# Reshaping a minibinder against a Bacteroidota SRPBCC protein

The target was an SRPBCC domain-containing protein from Bacteroidota.

Target sequence: MKTIETSILIDAPAEKVWAVLTDFEKLSQWNPTIRAIKGKVEKGARLEAYLLLGEDKKPMKFKPVVLKSEKALEFRWLGSLFVRGLFDGEHYFILKPLDKNRTQFIQGEKFSGVLVGLLGKTLKQVPASFAKMNEALKRRVEGESS

Starting minibinder: DEFDYDFDLNPNEETLDKIARRVVKYQEAAGGVKMSVAEARSYVRKSLKILRKLAKAAAEAAQ

Computed backbone of the complex, before any changes:
């Protein structure tokens, strides 16, 4: 199992970060990679996530299952390519309030399955993709007047 | 252990077969989906196509 984790400081309360992160209807307005998510922000829900991968204009659909959904604290899901144990990703978002106006936003993924060992060098590029998403979230949250 | 190789996500047929056989063995040992080697090859090929797109997207983000 290989774990990738990134973080960024967002100058906003954790509740505001959570509201933007989980407002799936507006996701395409800020998220450069995850273009849409359909489903409920609750444990056990199966989501339909649409990811824009590379230069293709057509998003790719994944159907992860929500493992954890704690408002303003943690949102976590598990996705598998086709069958469990081939290539599985446990994706997580953790919000740590530093004070009433600042949040440490953590985004990571635990990779497992038969194919993970063959892709170690490729997976080293994932942190840059997460960092771009983190910056986009930060900009969106800090730019909202609400 | 660290895999530190720039694997072309387009393995030849022999390598694809070896990976597929590992997948079949994994599913049997884990009590997972029963599948033929041919079915496993299909899953591996489709998975590698998706993983190539992920790798490309990650590389573009790093620029």
């Amino acid at each position: 199992m290989k774990t990738i984790e990134t973080s960024i400081l967002i100058d906003a309360p954790a509740e505001k970060v959570w509201a933007v992160l989980t407002d799936f209807e507006k996701l395409s307005q800020w998220n450069p990679t995850i273009r849409a998510i359909k489903g409920k922000v609750e444990k056990g829900a199966r989501l339909e996530a649409y990811l824009l991968l590379g230069e293709d204009k057509k998003p790719m659909k994944f159907k992860p299952v929500v493992l954890k959904s704690e408002k303003a604290l943690e949102f976590r899901w598990l996705g598998s390519l086709f069958v469990r144990g081939l290539f599985d990703g446990e994706h997580y978002f953790i919000l740590k309030p530093l004070d009433k106006n600042r949040t440490q936003f953590i985004q990571g993924e635990k990779f497992s399955g038969v194919l993970v060992g063959l892709l170690g060098k490729t997976l080293k590029q994932v942190p840059a993709s997460f960092a771009k998403m983190n910056e986009a979230l930060k900009r969106r949250v800090e730019g909202e007047s609400s | 252990d660290e895999f530190d190789y720039d694997f072309d996500l387009n393995p030849n047929e022999e390598t694809l077969d070896k990976i597929a056989r590992r997948v079949v063995k994994y599913q049997e040992a884990a009590g997972g989906v029963k599948m033929s080697v041919a079915e496993a090859r299909s899953y591996v090929r489709k998975s590698l196509k998706i993983l190539r797109k992920l790798a490309k997207a990650a590389a573009e983000a790093a620029q």

Every structure and binding outcome here is a computed prediction, and none comes from an experiment.

## Round 1

A57L and A61Y enlarged two alanines in the binder's third helix. Ala57 lay against target Leu53, while Ala61 met target Ala128, Ser129 and Lys132. Predicted binding was essentially unchanged, and the starting design remained the template.

Leu57 only grazed target Leu52 and Leu53. Tyr61 reached target Thr33 and hydrogen-bonded to the Pro32 backbone, but binder Lys56 lost its salt bridge to target Glu55. Gains and losses may have cancelled.

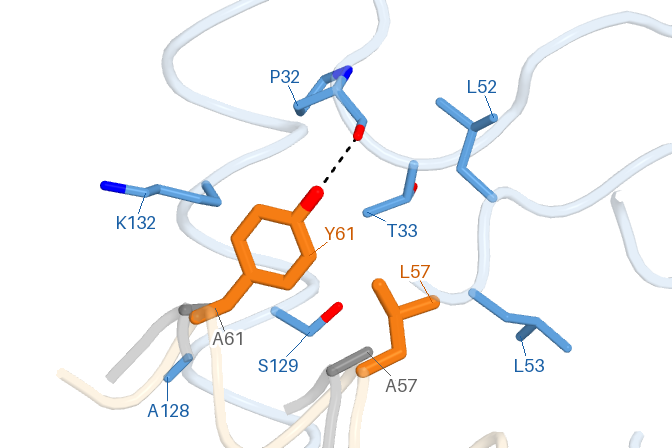
A57L and A61Y near target Pro32, Thr33, Leu53 and Lys132, with old side chains gray, new ones orange and target residues blue. These views use one predicted model apiece and draw its polar contacts as dashes; the text goes by what most predictions agree on, which may be fewer bonds.

## Round 2

D6E, L51H and L54V came next. Binder Asp6 touched target Lys121, Leu54 touched target Leu53, and Leu51 nestled among target Leu81, Phe87, Leu115 and Leu119. The mutations were predicted to destabilize the complex severely and were discarded.

The variant could not be placed reliably on the target. Polar histidine in an oily pocket was the likeliest cause, though it was not tested alone.

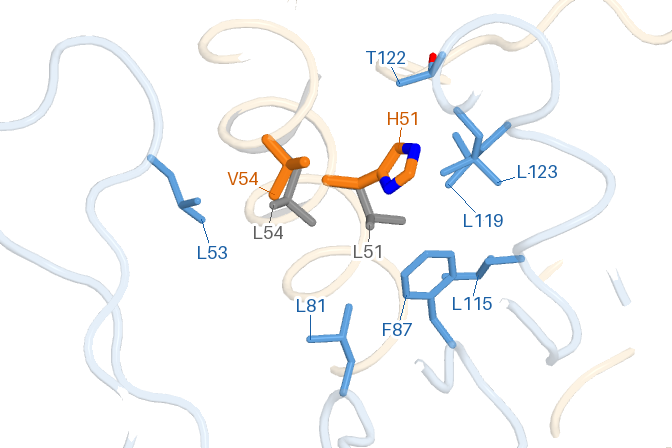
L51H and L54V, overlaid on the template's pose, near target Leu53, Leu81, Phe87, Leu115 and Leu119.

## Round 3

D8F in the first helix and A30T in the second replaced binder residues that had no lasting contact with the target. The pair was predicted to strengthen binding and became the template.

Phe8 settled against target Leu118 and Leu119, while Thr30 stayed unengaged. The binder shifted, and its Leu9 and Ile19 left those same leucines. Covering them with an aromatic ring probably accounted for the gain.

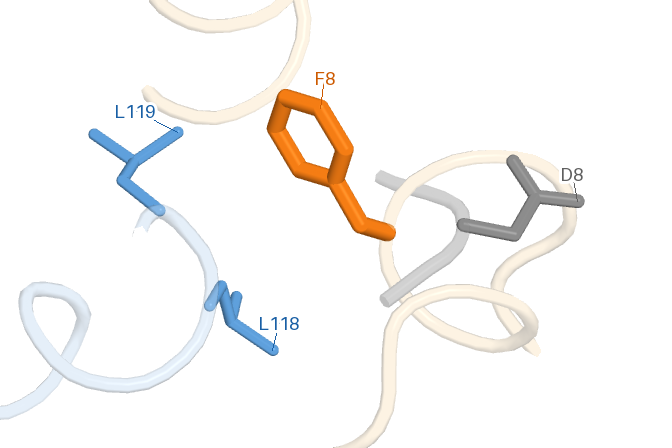
D8F beside target Leu118 and Leu119, with the old binder overlaid on the new pose.

## Round 4

This round combined D4T, M35Q, V44K and E60V. Binder Met35 rested on target Val83. The others made only glancing contacts: Asp4 with target Leu118, Val44 with Leu86 and Leu115, and Glu60 with Gly54 and Glu55. By the model, the variant was far less likely to bind, so the template stood.

No dependable binding arrangement emerged. A charge beside two leucines, and a polar amide beside a valine, may both have been costly.

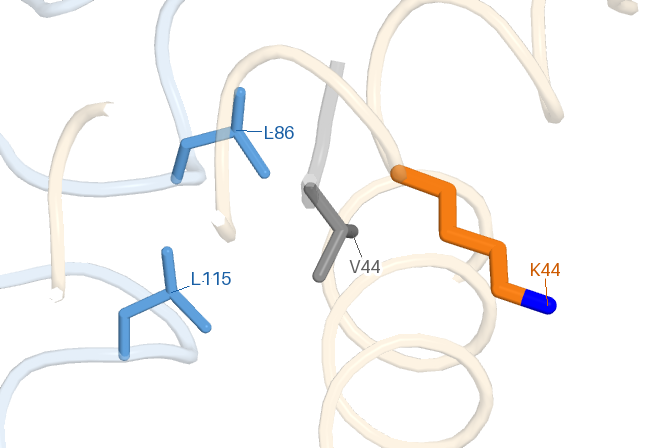
V44K, overlaid on the template's pose, beside target Leu86 and Leu115.

## Round 5

The mutations were V23E, V33I, K46Y and L51D. Binder Val23 contacted target Leu86, Val33 brushed Val83, and Lys46 lay against Phe82, while Leu51 occupied its hydrophobic pocket. A large weakening of binding was predicted, and none was retained.

The model again found no convincing placement. Burying carboxylates at binder positions 23 and 51 would strip them of water without supplying a partner charge, which plausibly explains the loss.

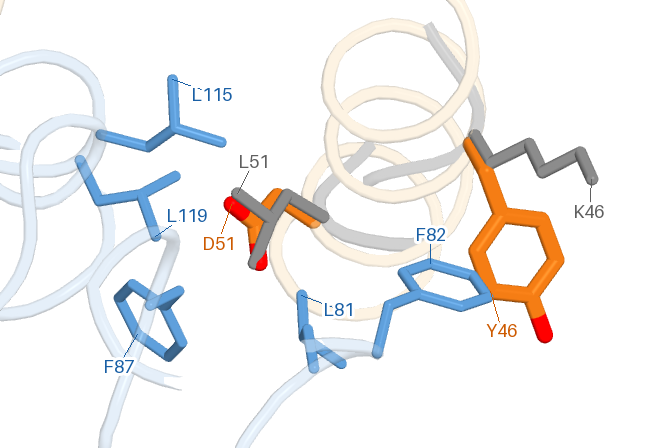
L51D and K46Y, overlaid on the template's pose, near target Leu81, Phe82, Phe87, Leu115 and Leu119.

## Round 6

Y5H, F7Y and A61I altered both ends of the binder. Phe7 leaned on target Leu118, which Tyr5 only skimmed, and Ala61 lightly touched target Lys132. The complex was predicted to be about as stable as before, leaving the template in place.

Tyr7 preserved the contact, and His5 grazed target Lys121 and Thr122. Ile61 reached target Thr33, Ser129 and Lys132, so extra contact at this end again brought no evident benefit.

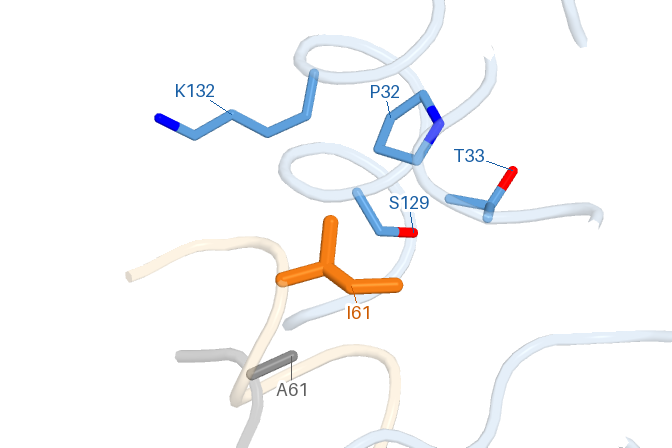
A61I among target Pro32, Thr33, Ser129 and Lys132.

## Round 7

M35F, A57M and A61L introduced larger hydrophobic side chains where the binder met target Val83, Leu53 and, faintly, Lys132, respectively. Together they were predicted to weaken binding and were dropped.

Phe35 kept target Val83, Met57 added Leu52, and Leu61 reached Thr33. Binder Val23 and Tyr43, however, lost target Leu86 and Val83. Bulk at the edges may have disturbed the central fit.

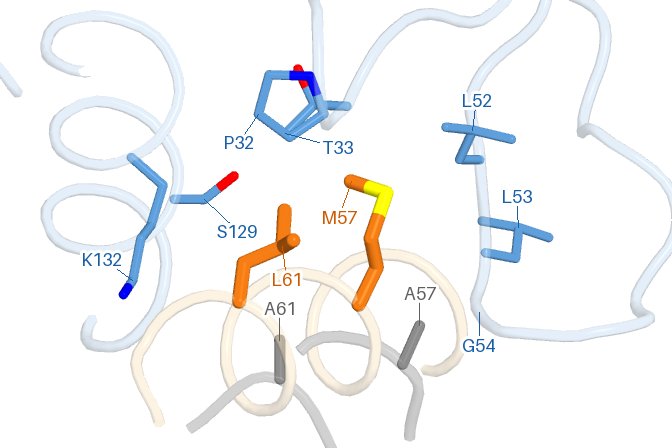
A57M and A61L near target Thr33, Leu52, Leu53 and Lys132.

## Round 8

V23L, K46R and A58L changed the binder's second and third helices. Val23 had touched target Leu86, Lys46 target Phe82, and Ala58 target Gln125. The model judged this variant more likely to bind, and it became the template.

Leu23 spanned target Gly85 and Leu86, and Leu58 reached target Val126. Arg46 stayed against target Phe82, an aromatic partner that can suit a guanidinium group. Any of the three could have contributed.

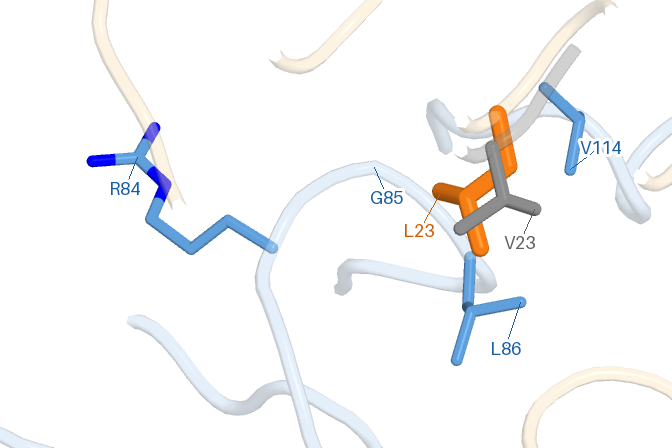
V23L beside target Arg84, Gly85, Leu86 and Val114.

## Round 9

Y26R, I50Q and E60M followed. Binder Tyr26 covered target Arg84 and Gly85, Ile50 contacted Leu81 and Phe82, and Glu60 brushed Gly54. Predicted binding hardly moved, and the template was kept.

Arg26 retained target Gly85, Gln50 held both earlier partners, and Met60 lay against target Leu53 and Gly54. The carbon stems of arginine and glutamine may have substituted for the lost hydrophobic surface.

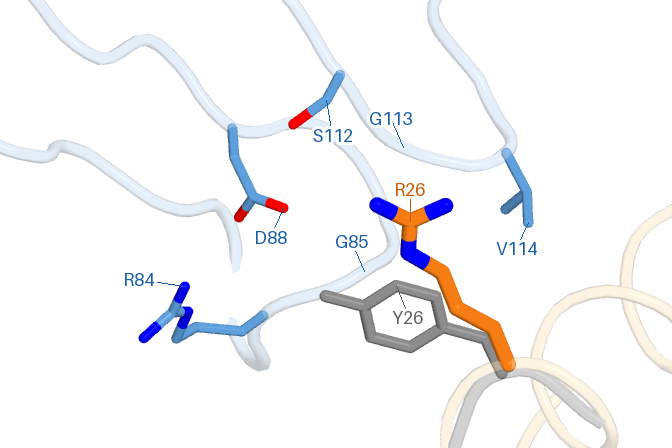
Y26R near target Arg84, Gly85, Asp88 and Val114.

## Round 10

Y5E and I19L replaced binder Tyr5, which had no persistent partner, and Ile19, which sat against target Val114 and Leu115. These mutations were predicted to stabilize the complex and were carried forward.

Glu5 remained free, and Leu19 kept only target Leu115, so the contacts did not explain the gain. Both new residues favor helices and may have steadied the binder itself.

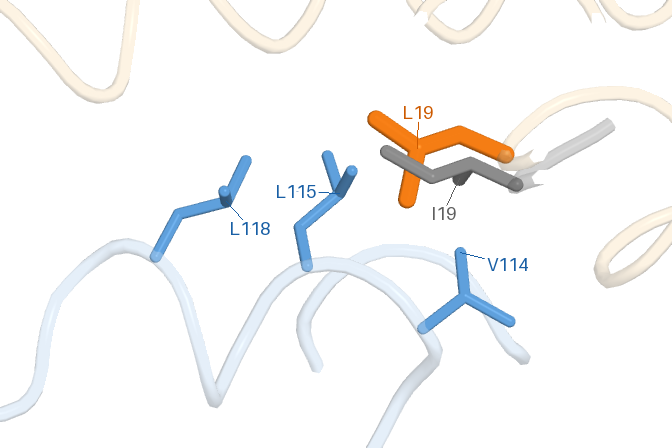
I19L beside target Val114, Leu115 and Leu118.

## Round 11

This round made D1Y, R46F and K53N. Binder Arg46 rested on target Phe82, while Asp1 and Lys53 grazed target Lys121 and Met60, respectively. The resulting design was less likely to bind, by the model, and was set aside.

Tyr1 lay along target Lys121 and hydrogen-bonded to Thr122. Phe46 kept target Phe82, but Asn53 had no partner. Losing arginine, or placing helix-disfavoring asparagine in the third helix, may have outweighed the new bond.

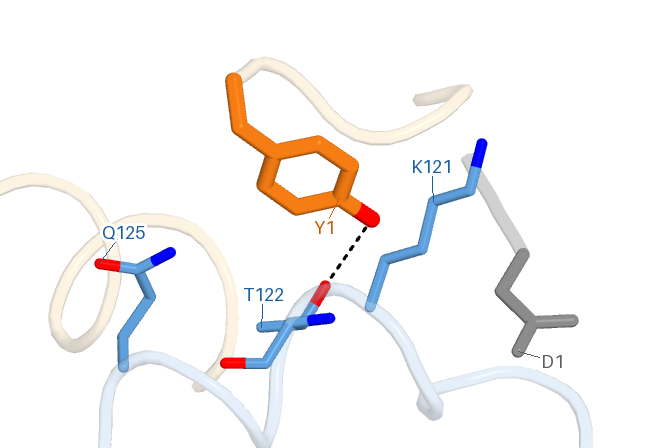
D1Y near target Lys121, Thr122 and Gln125, with the old binder overlaid on the new pose.

## Round 12

F3Y, F7D, S47G and I50V came together. Binder Phe3 skimmed target Thr122, and Phe7 contacted Leu118. Ser47 lightly touched target Leu81, Phe82, Leu86 and Leu115, and Ile50 pressed on the first two. Stronger binding was predicted, making this the template.

Tyr3 lay against target Gly117 and Leu118 as Asp7 largely withdrew. Gly47 kept its light contacts, and Val50 added target Met60. Binder Leu19, Leu23 and Leu48 gained target Leu118, Val114 and Leu115, respectively, suggesting that smaller side chains let the helices seat better.

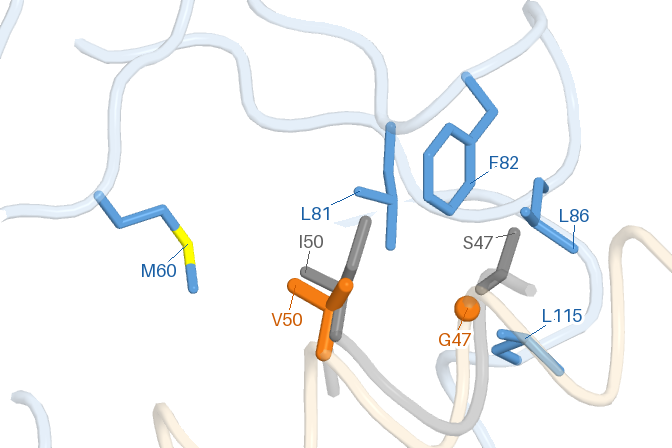
I50V and S47G near target Met60, Leu81, Phe82, Leu86 and Leu115.

## Round 13

F8L, L19E, R46L and V50N altered all three binder helices. Phe8 covered target Leu118 and Leu119, Leu19 met Leu115 and Leu118, Arg46 met Phe82, and Val50 met Met60, Leu81 and Phe82. The set was predicted to destabilize the complex greatly and was not kept.

Leu8 disengaged, Glu19 lost target Leu115, and Asn50 lost target Met60, though Leu46 still touched target Phe82. Thinning the hydrophobic cover in several places probably drove the decline.

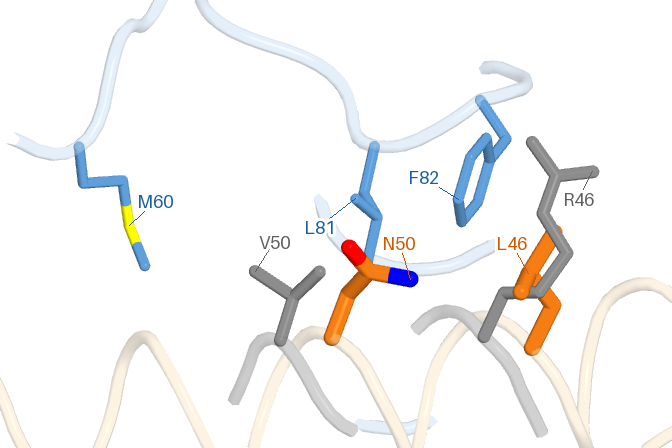
V50N and R46L beside target Met60, Leu81 and Phe82.

## Round 14

The mutations were Y3V, E5L, L58F and E60W. Binder Tyr3 contacted target Gly117 and Leu118, and Glu5 now touched Lys121. Leu58 loosely faced target Thr122, Gln125, Val126 and Ser129, while Glu60 skimmed Leu53. Binding was predicted to weaken, so the template stayed.

Leu5 moved to target Thr122, Phe58 engaged Val126 and Ser129, and Trp60 reached Leu52 and Gly54. Val3 lost contact altogether, and the added peripheral bulk apparently did not compensate.

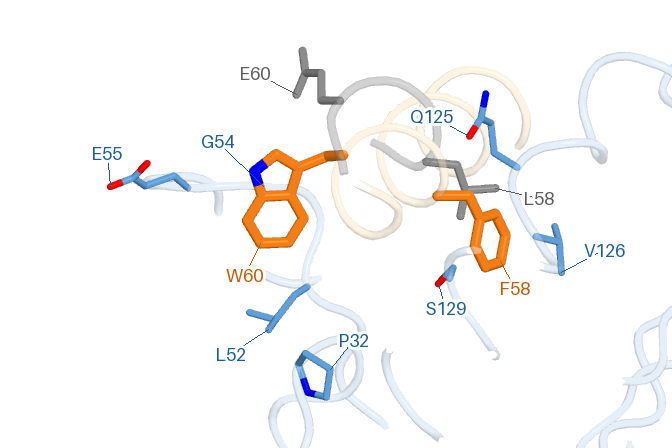
L58F and E60W near target Leu52, Gly54, Val126 and Ser129.

## Round 15

F8E, Y43E and V50A replaced binder Phe8, over target Leu118 and Leu119; Tyr43, over target Phe82 and Val83; and Val50, against target Met60, Leu81 and Phe82. A less stable complex was predicted, and the template was unchanged.

Both glutamates made only marginal contact, and Ala50 fell short of target Met60. Binder Leu9 moved onto the two target leucines, perhaps cushioning the loss of the aromatic rings.

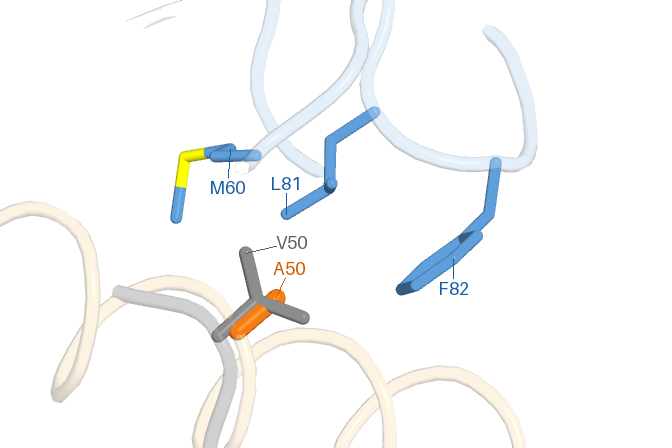
V50A beside target Met60, Leu81 and Phe82.

## Round 16

Y26F removed the hydroxyl from binder Tyr26, which lay over target Arg84 and Gly85. L58F enlarged binder Leu58, loosely placed beside the target helix around Val126. The pair was predicted to weaken binding and was not adopted.

Phe26 kept both partners, and Phe58 touched target Ser129. The contacts offered little explanation, although L58F had also appeared in round 14, hinting that its ring fitted poorly.

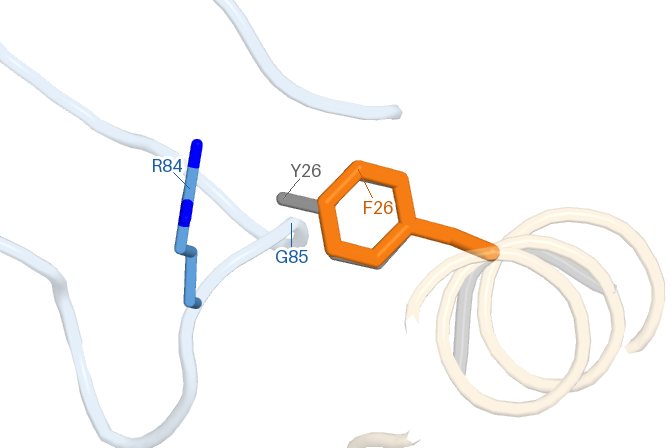
Y26F beside target Arg84 and Gly85.

## What the target wants from a binder

The best design came from round 12 and carried the mutations of rounds 3, 8, 10 and 12. It had a confidently modelled interface and was far more likely to bind than the starting design, by the model.

Final minibinder: DEYDEDDFLNPNEETLDKLARRLVKYQEATGGVKMSVAEARSYVRRGLKVLRKLAKALAEAAQ

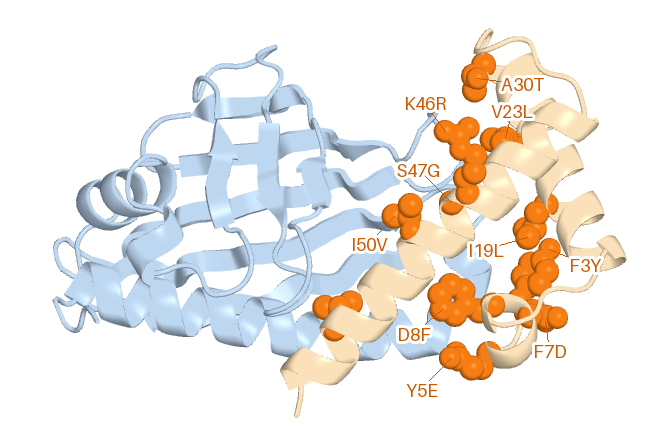
The final complex, with the target pale blue, the binder pale orange and side chains that differ from the start shown as orange spheres.

The predictions favored a mostly hydrophobic interface. Binder Leu51 filled the pocket of target Leu81, Phe87, Leu115 and Leu119. Aromatic residues at binder positions 3 and 8 covered target Leu118, while leucines at 19 and 23 extended the cover across target Val114, Leu115 and Leu86. Around target Phe82, the favored binder combination was Tyr43, Arg46, a small residue at 47 and a compact valine at 50. Binder Tyr26 lay over target Arg84 and Gly85, with Gln27 hydrogen-bonding to that arginine's backbone.

The predictions disfavored variants with polar residues at binder position 51, charges at 8, 19, 23, 43 or 44, hydrophobic replacements for Arg46, or phenylalanine at 58. Extra bulk at 57, 60 and 61 added contacts without a predicted gain. Because mutations always came in groups, these preferences remain inferences about individual positions.